User: The target is the cohesin domain of cell surface glycoprotein 1 from Acetivibrio thermocellus: VIMELDKTKVKVGDIITATIKIENMKNFAGYQLNIKYDPTMLEAIELETGSAIAKRTWPVTGGTVLQSDNYGKTTAVANDVGAGIINFAEAYSNLTKYRETGVAEETGIIGKIGFRVLKAGSTAIRFEDTTAMPGAIEGTYMFDWYGENIKGYSVVQPGEIVA

The starting design is an 86-residue minibinder: GETEKIKVLLRLDGKLEARLVEMEKIEKGKYIYYVLEQKVPAIDKETGEEILKPLYIVFVRPKEDPDRRRLFVFVFGSRSKLPFLN

Structure prediction before any mutation:
């Protein structure tokens, strides 16, 4: 899973577009993501509206995977913007139908998030694990159309942001 | 076990909407876990047969800061795979 930023050398007031992608994610059927940023430096925004992402805002737009209406869908979100956490998950919910009648969606865009620069300095946006729970599964989680964990994939973090 | 209705943004094959959802409430250590099970049609990889595979949707909060943000865990499999139950 890859996060790419459209720019990393920015000024206060600029909007950075973070694109979240998968490549060659075998039989991909769903994910969980936990994205960490410094909320004193960056404000997470909905790209389509410019509005601040809140606790219950679905944070991404412009995805190319998991977009079919044919296979059912389950989504959940629990952002903690005061702590700089965007935490959400999405999956096809009829995995039998997806596997039997679909084509594996193994490469594409999960979605895009905007970040408005609030303050000068160095900062970063990172995929992070779910560290708040003892013995918890990592905050980055991929699963296939059998409902099994996908393992051995890379987590590719973007470069440091300088404002 | 004990349940509680919590307001979450959730889609279960329908619309993504904020709603009060009745969830199982589990207290362990410093945290409260809210658990919802959805049974999902899937092919069992070992047998090739269609099964209803449980998907657990979990929201978690600290006890000492109930306004602190909820984190969730998407877990397929048996209930015994939920680490806070052991």
């Amino acid at each position: 899973v890859i996060m790419e930023l459209d720019k990393t050398k920015v000024k206060v007031g600029d909007i950075i577009t973070a694109t979240i992608k998968i490549e060659n994610m075998k039989n991909f059927a769903g994910y969980q993501l936990n994205i960490k940023y410094d909320p004193t430096m960056l404000e997470a925004i909905e790209l389509e509206t410019g509005s601040a992402i809140a606790k219950r805002t679905w944070p991404v737009t412009g995805g190319t995977v998991l977009q079919s209406d044919n296979y059912g869908k389950t989504t959940a979100v629990a952002n903690d913007v005061g702590a700089g956490i965007i935490n959400f998950a999405e999956a096809y919910s009829n995995l039998t139908k997806y596997r039997e009648t679909g084509v594996a969606e193994e490469t594409g865009i999960i979605g895009k998030i905007g970040f408005r620069v609030l303050k000068a300095g160095s900062t970063a946006i990172r995929f992070e694990d779910t560290t708040a729970m003892p013995g918890a599964i990592e905050g980055t989680y991929m699963f296939d159309w059998y409902g099994e964990n996908i393992k051995g994939y890379s987590v590719v973090q973007p470069g440091e942001i300088v404002a | 076990g004990e349940t509680e209705k919590i307001k979450v943004l959730l889609r279960l094959d329908g619309k993504l909407e904020a709603r009060l959802v009745e969830m199982e409430k589990i207290e362990k250590g410093k945290y409260i876990y809210y658990v919802l099970e959805q049974k999902v049609p899937a092919i069992d990889k070992e047998t090739g047969e269609e099964i209803l595979k449980p998907l657990y949707i979990v929201f978690v909060r600290p006890k000492e800061d109930p306004d602190r943000r909820r984190l969730f865990v998407f877990v397929f499999g048996s209930r015994s795979k939920l680490p806070f139950l052991n």

Where does it sit?

Model: All structures and binding effects here are computed, not measured. The binder's first strand pairs with the target backbone at T75, and its third meets the target around L95 and T96. Binder F74 lies among target Q32, T74 and A89 to A91, while binder K53 reaches the target's Y146 to E148 loop.

User: How does Y33F+K53H+R70D affect the bound state?

Model: It is predicted to destabilise it, so the starting design stays. Binder H53 keeps target G147 but loses the lysine's hydrogen bond to Y146 and salt bridge to E148, as expected of a shorter, mostly neutral side chain. Binder D70 gains a salt bridge to target K55, while binder R68 loses one to target D80. Binder position 33 makes no lasting contact either way.

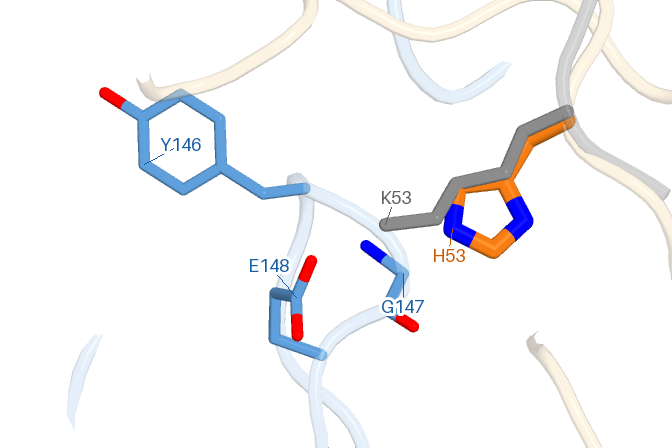
Binder K53H, with the old side chain in gray, the new one in orange, and target Y146, G147 and E148 in blue. These views use one predicted model apiece and draw its polar contacts as dashes; some don't hold up in repeat predictions, and the text doesn't count them.

User: How does R11N+R68N+L71T compare with the start in affinity?

Model: Its predicted affinity falls short. Binder N11 rests against target K73 to T75 but loses the backbone pairing with T75, and uncharged binder N68 gives up the salt bridge to target D80. These losses may outweigh the new hydrogen bond from binder T71 to target N87.

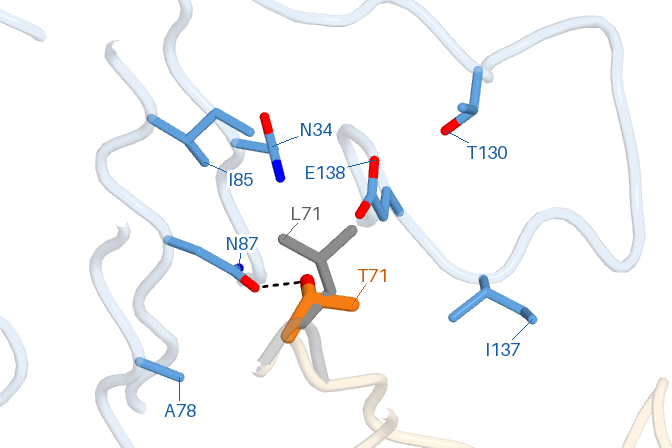
Binder L71T, with target residues including N87, I137 and E138.

User: Can I order R69K without losing binding?

Model: Yes, predicted binding holds steady, though the mutation is not carried forward. Both side chains are positive and only graze target N79, which may be why this loop position accepts the swap.

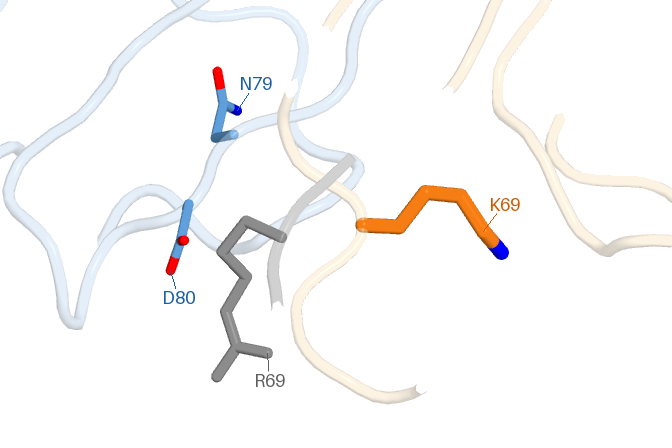
Binder R69K, with target N79 and D80.

User: Is the R11W+K45F+F72Q mutant a poorer binder than the start?

Model: Yes, it is predicted to be far poorer. In the start, binder R11 pairs with target T75, binder K45 leans on target Y146, and binder F72 brushes target Q32. The mutant cannot be placed reliably on the target, so its contacts offer no explanation.

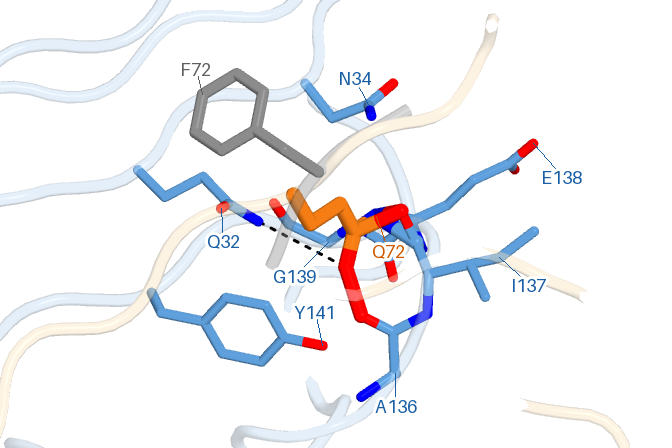
Binder F72Q, with target residues including Q32, I137 and E138.

User: Does L9V+R11T+F72R make the binder less effective?

Model: Yes, modelled binding drops, and the binder shifts on the target. Binder V9, shorter than leucine, keeps target R56 and V77 but no longer reaches T57 or W58. Binder T11 adds hydrogen bonds to target T75, and binder R72 forms a salt bridge with target D80, apparently without compensating. No single mutation can be blamed.

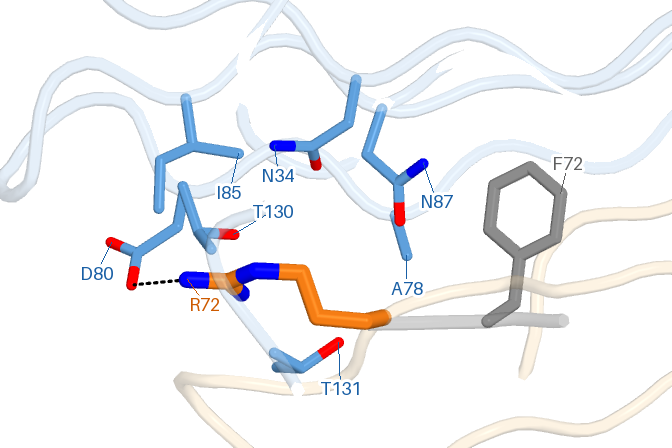
Binder F72R, with target residues including D80, I85 and N87.

User: Weaker or stronger: the binder with K7N+I43P+F72A?

Model: Neither, by prediction, so the start remains the best design so far. Binder N7 keeps the lysine's contacts with target R56. Binder P43 trades target T96 for L95 and W145, and the backbone of binder A72 gains hydrogen bonds to target Q32 and N87. Binder L9 loses target T57 and W58, so those contacts are either dispensable or offset here.

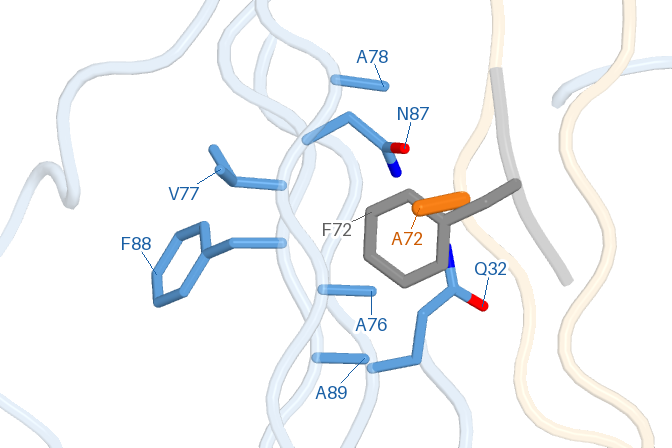
Binder F72A, with target residues including Q32, A76 and N87.

User: What does P41H+F59W+F74H do to the bound state?

Model: The computed complex is less stable, with the binder displaced. Binder F74 nestles among target Q32, T74, A89, E90 and A91, whereas the smaller, more polar histidine holds no lasting contact. Binder H41 keeps the backbone pairing with target L95 and T96, and binder W59 meets target A76 and V77 instead of A78. Losing the phenyl ring at binder position 74 is a plausible cause, though it is not tested alone.

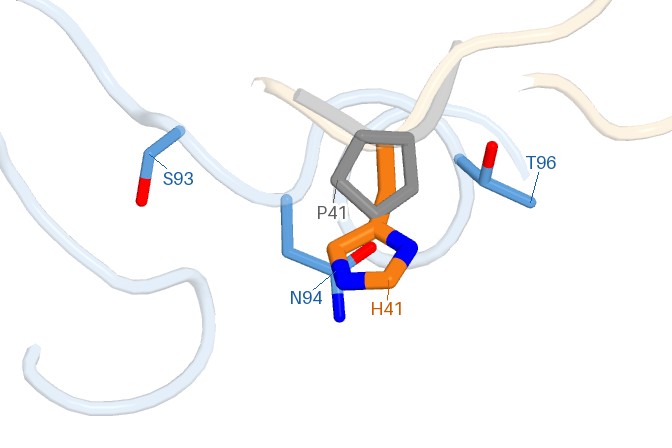
Binder P41H, with target S93, N94 and T96.

User: How does the affinity of M23K+E50N+P83T compare with the best design so far?

Model: It is predicted to be lower. Binder N50 still hydrogen-bonds to target T96 but loses the glutamate's packing against it. Binder position 23 stays off the interface and position 83 at its fringe. The binder's first strand also loses some contacts with target R56 to W58, leaving the cause unclear.

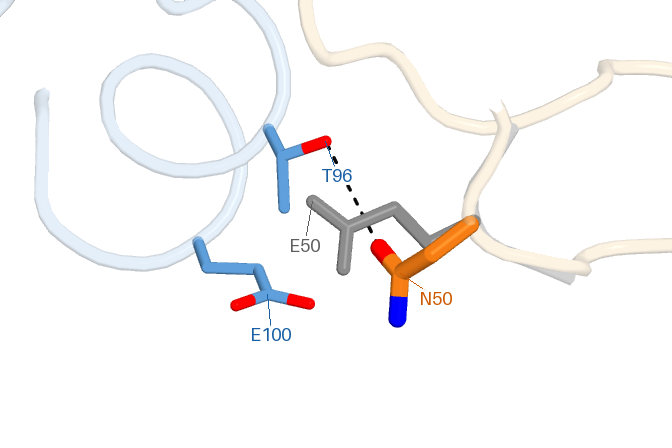
Binder E50N, with target T96 and E100.

User: Can I order L10T+L12D+L71T and expect to keep binding?

Model: No, binding is expected to drop. Three binder leucines become polar: T10 loses the packing against target A76, D12 only grazes target K73, and T71 makes only glancing contacts. Less nonpolar surface against the target's strands may account for the decline.

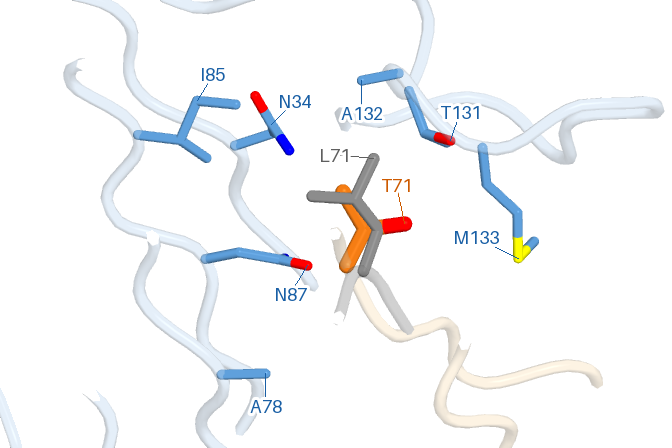
Binder L71T, with target residues including N34, N87 and M133.

User: Is Q38H+V73Q+P83I a poorer binder than the start?

Model: No, it is predicted to bind better, and it becomes the best design so far. The mutated positions do not explain why: binder H38 loses a hydrogen bond to target T74, binder Q73 leaves target M133, and binder I83 only brushes target G135 and A136. The benefit may be indirect, since the backbone of binder L12 now bonds to target T74 and binder R68 settles against target D80.

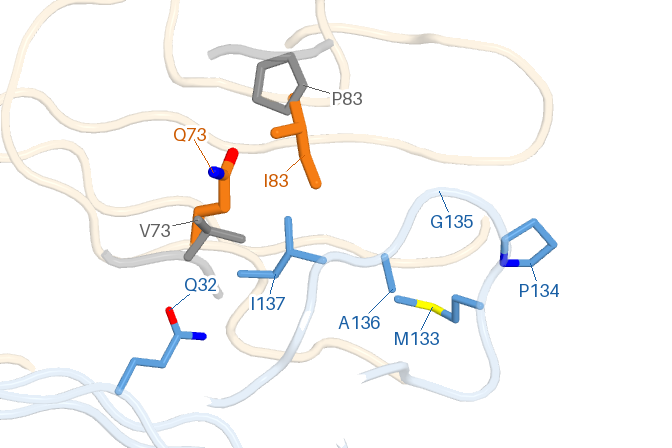
Binder V73Q+P83I, with target Q32 and M133 to I137.

User: Does adding L9Q+L12Y+V75I make that design less effective?

Model: Yes, slightly, in the prediction, so these mutations are left out. Polar binder Q9 keeps target R56 and V77 but loses T57 and W58, and binder Y12 loses the backbone hydrogen bond to target T74. Binder I75 gains packing against target Y141, which may soften the loss.

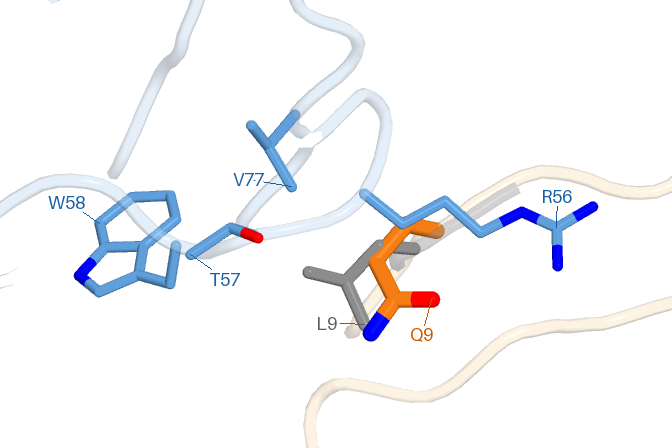
Binder L9Q, with target R56, T57, W58 and V77.

User: Weaker or stronger with A18D?

Model: Slightly stronger, as computed, and the mutation is kept. Binder A18 has no lasting contact, whereas the aspartate lies against target R56 and forms a salt bridge with it. As the only mutation, it earns the credit, probably by pairing opposite charges.

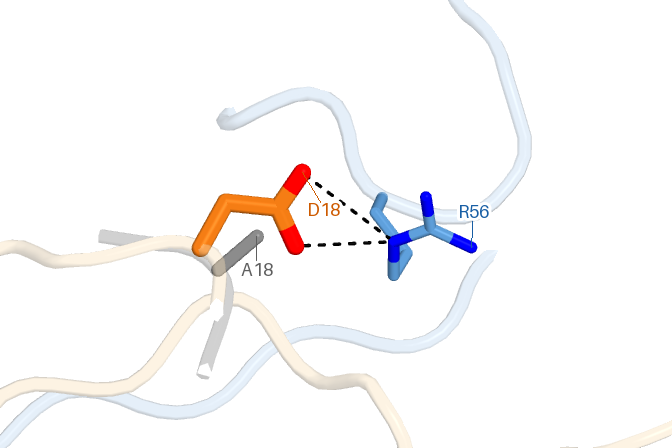
Binder A18D, with target R56.

User: How would you characterise the effect of K7L+R69L+Q73N on the bound state?

Model: The modelled bound state is stabilised, and all three mutations are carried forward. Binder K7 and R69 both put positive charge near target R56, so neutral leucines plausibly relieve repulsion, with binder L7 still resting against that arginine. Binder N73 also gains a hydrogen bond to the backbone of target A136, where the glutamine only skims target Q32. Their separate shares are unknown.

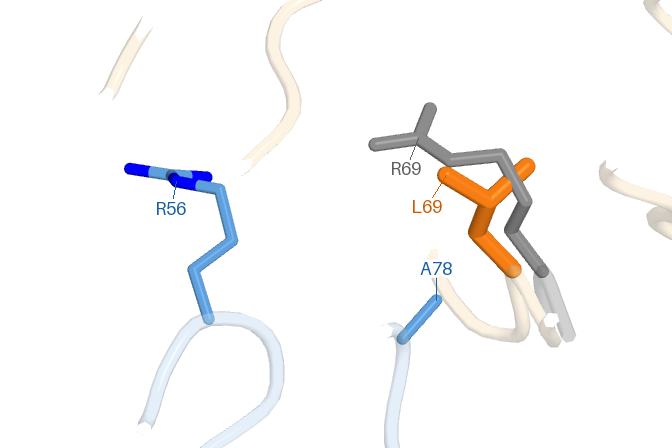
Binder R69L, with target R56 and A78.

User: How does L16P+K53Y+F72Y compare in affinity with the best design so far?

Model: It falls short in the prediction and is set aside. Binder P16 loses the leucine's contact with target W58. Binder Y53 still touches target G147 but loses the hydrogen bonds to that loop and the salt bridge to E148, much as K53H does. Binder Y72 gains hydrogen bonds to the target backbone at A136 and E138, seemingly too little to compensate.

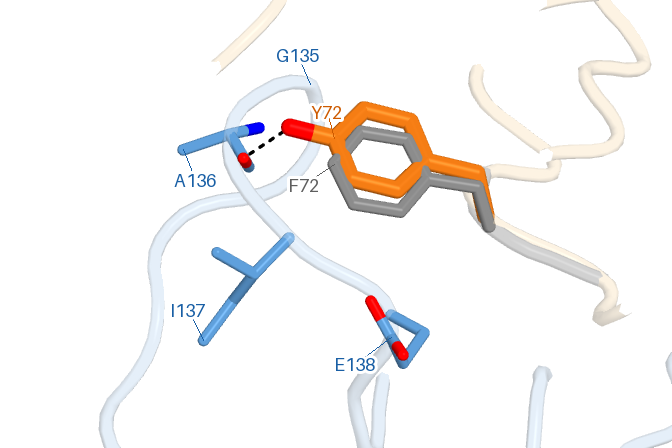
Binder F72Y, with target G135 to E138.

User: Can I order I43F without giving up binding?

Model: Yes, binding is expected to hold, but with no clear gain the isoleucine stays. Binder F43 keeps target T96 and Y146 and adds R99 and E100. Meanwhile, binder V40 loses target L95 and binder E50 loses its hydrogen bond to target T96, so the changes may cancel.

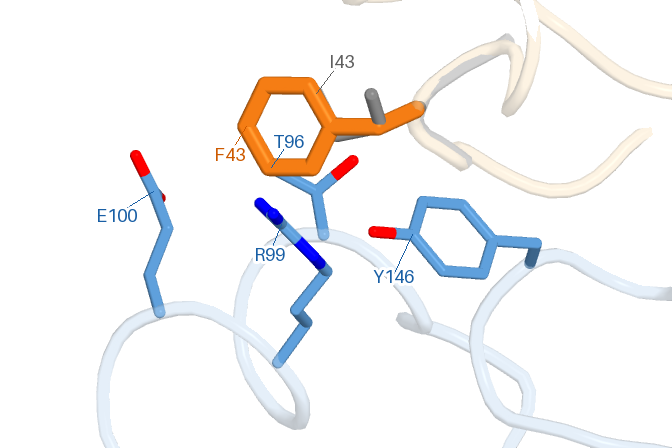
Binder I43F, with target T96, R99, E100 and Y146.

User: Which design comes out best overall?

Model: The start with K7L+A18D+Q38H+R69L+V73N+P83I, which has a confidently modelled interface and far better predicted binding than the start: GETEKILVLLRLDGKLEDRLVEMEKIEKGKYIYYVLEHKVPAIDKETGEEILKPLYIVFVRPKEDPDRLRLFNFVFGSRSKLIFLN

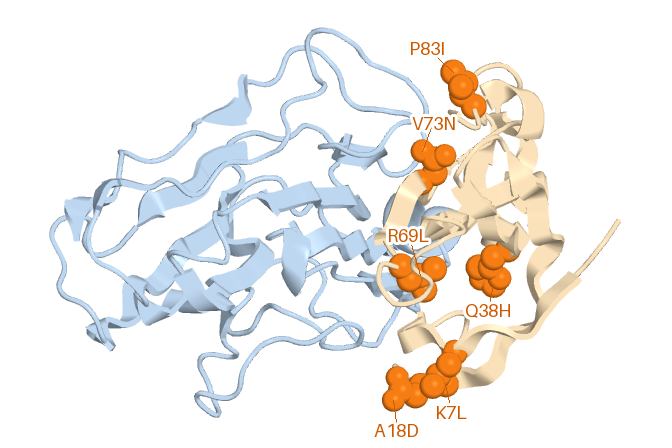
The final complex, with the target in pale blue, the binder in pale orange, and side chains that differ from the start as orange spheres.

User: What does this target want from a binder?

Model: The predictions favor backbone pairing supported by nonpolar packing. Binder R11, P41 and L71 pair with the target backbone at T75, L95 to T96, and A78 respectively. Aromatic binder F74 and F76 cover the patch around target A91 and F143, while binder leucines 9, 10 and 16 cover target W58 and T75 to V77.

They also favor matching the surrounding charges: a lysine at binder position 53 for target E148, an arginine at binder 68 for target D80, and, for target R56, an aspartate at binder 18 with neutral residues at 7 and 69. A short amide at binder 73 suits the backbone of target A136. Binder position 43 is permissive, accepting isoleucine, proline or phenylalanine.

They disfavor replacing binder R11, K53 or F74, and making those leucines or L71 smaller or polar. Each of these cautions rests on mutants with several changes, so none is established for a single position.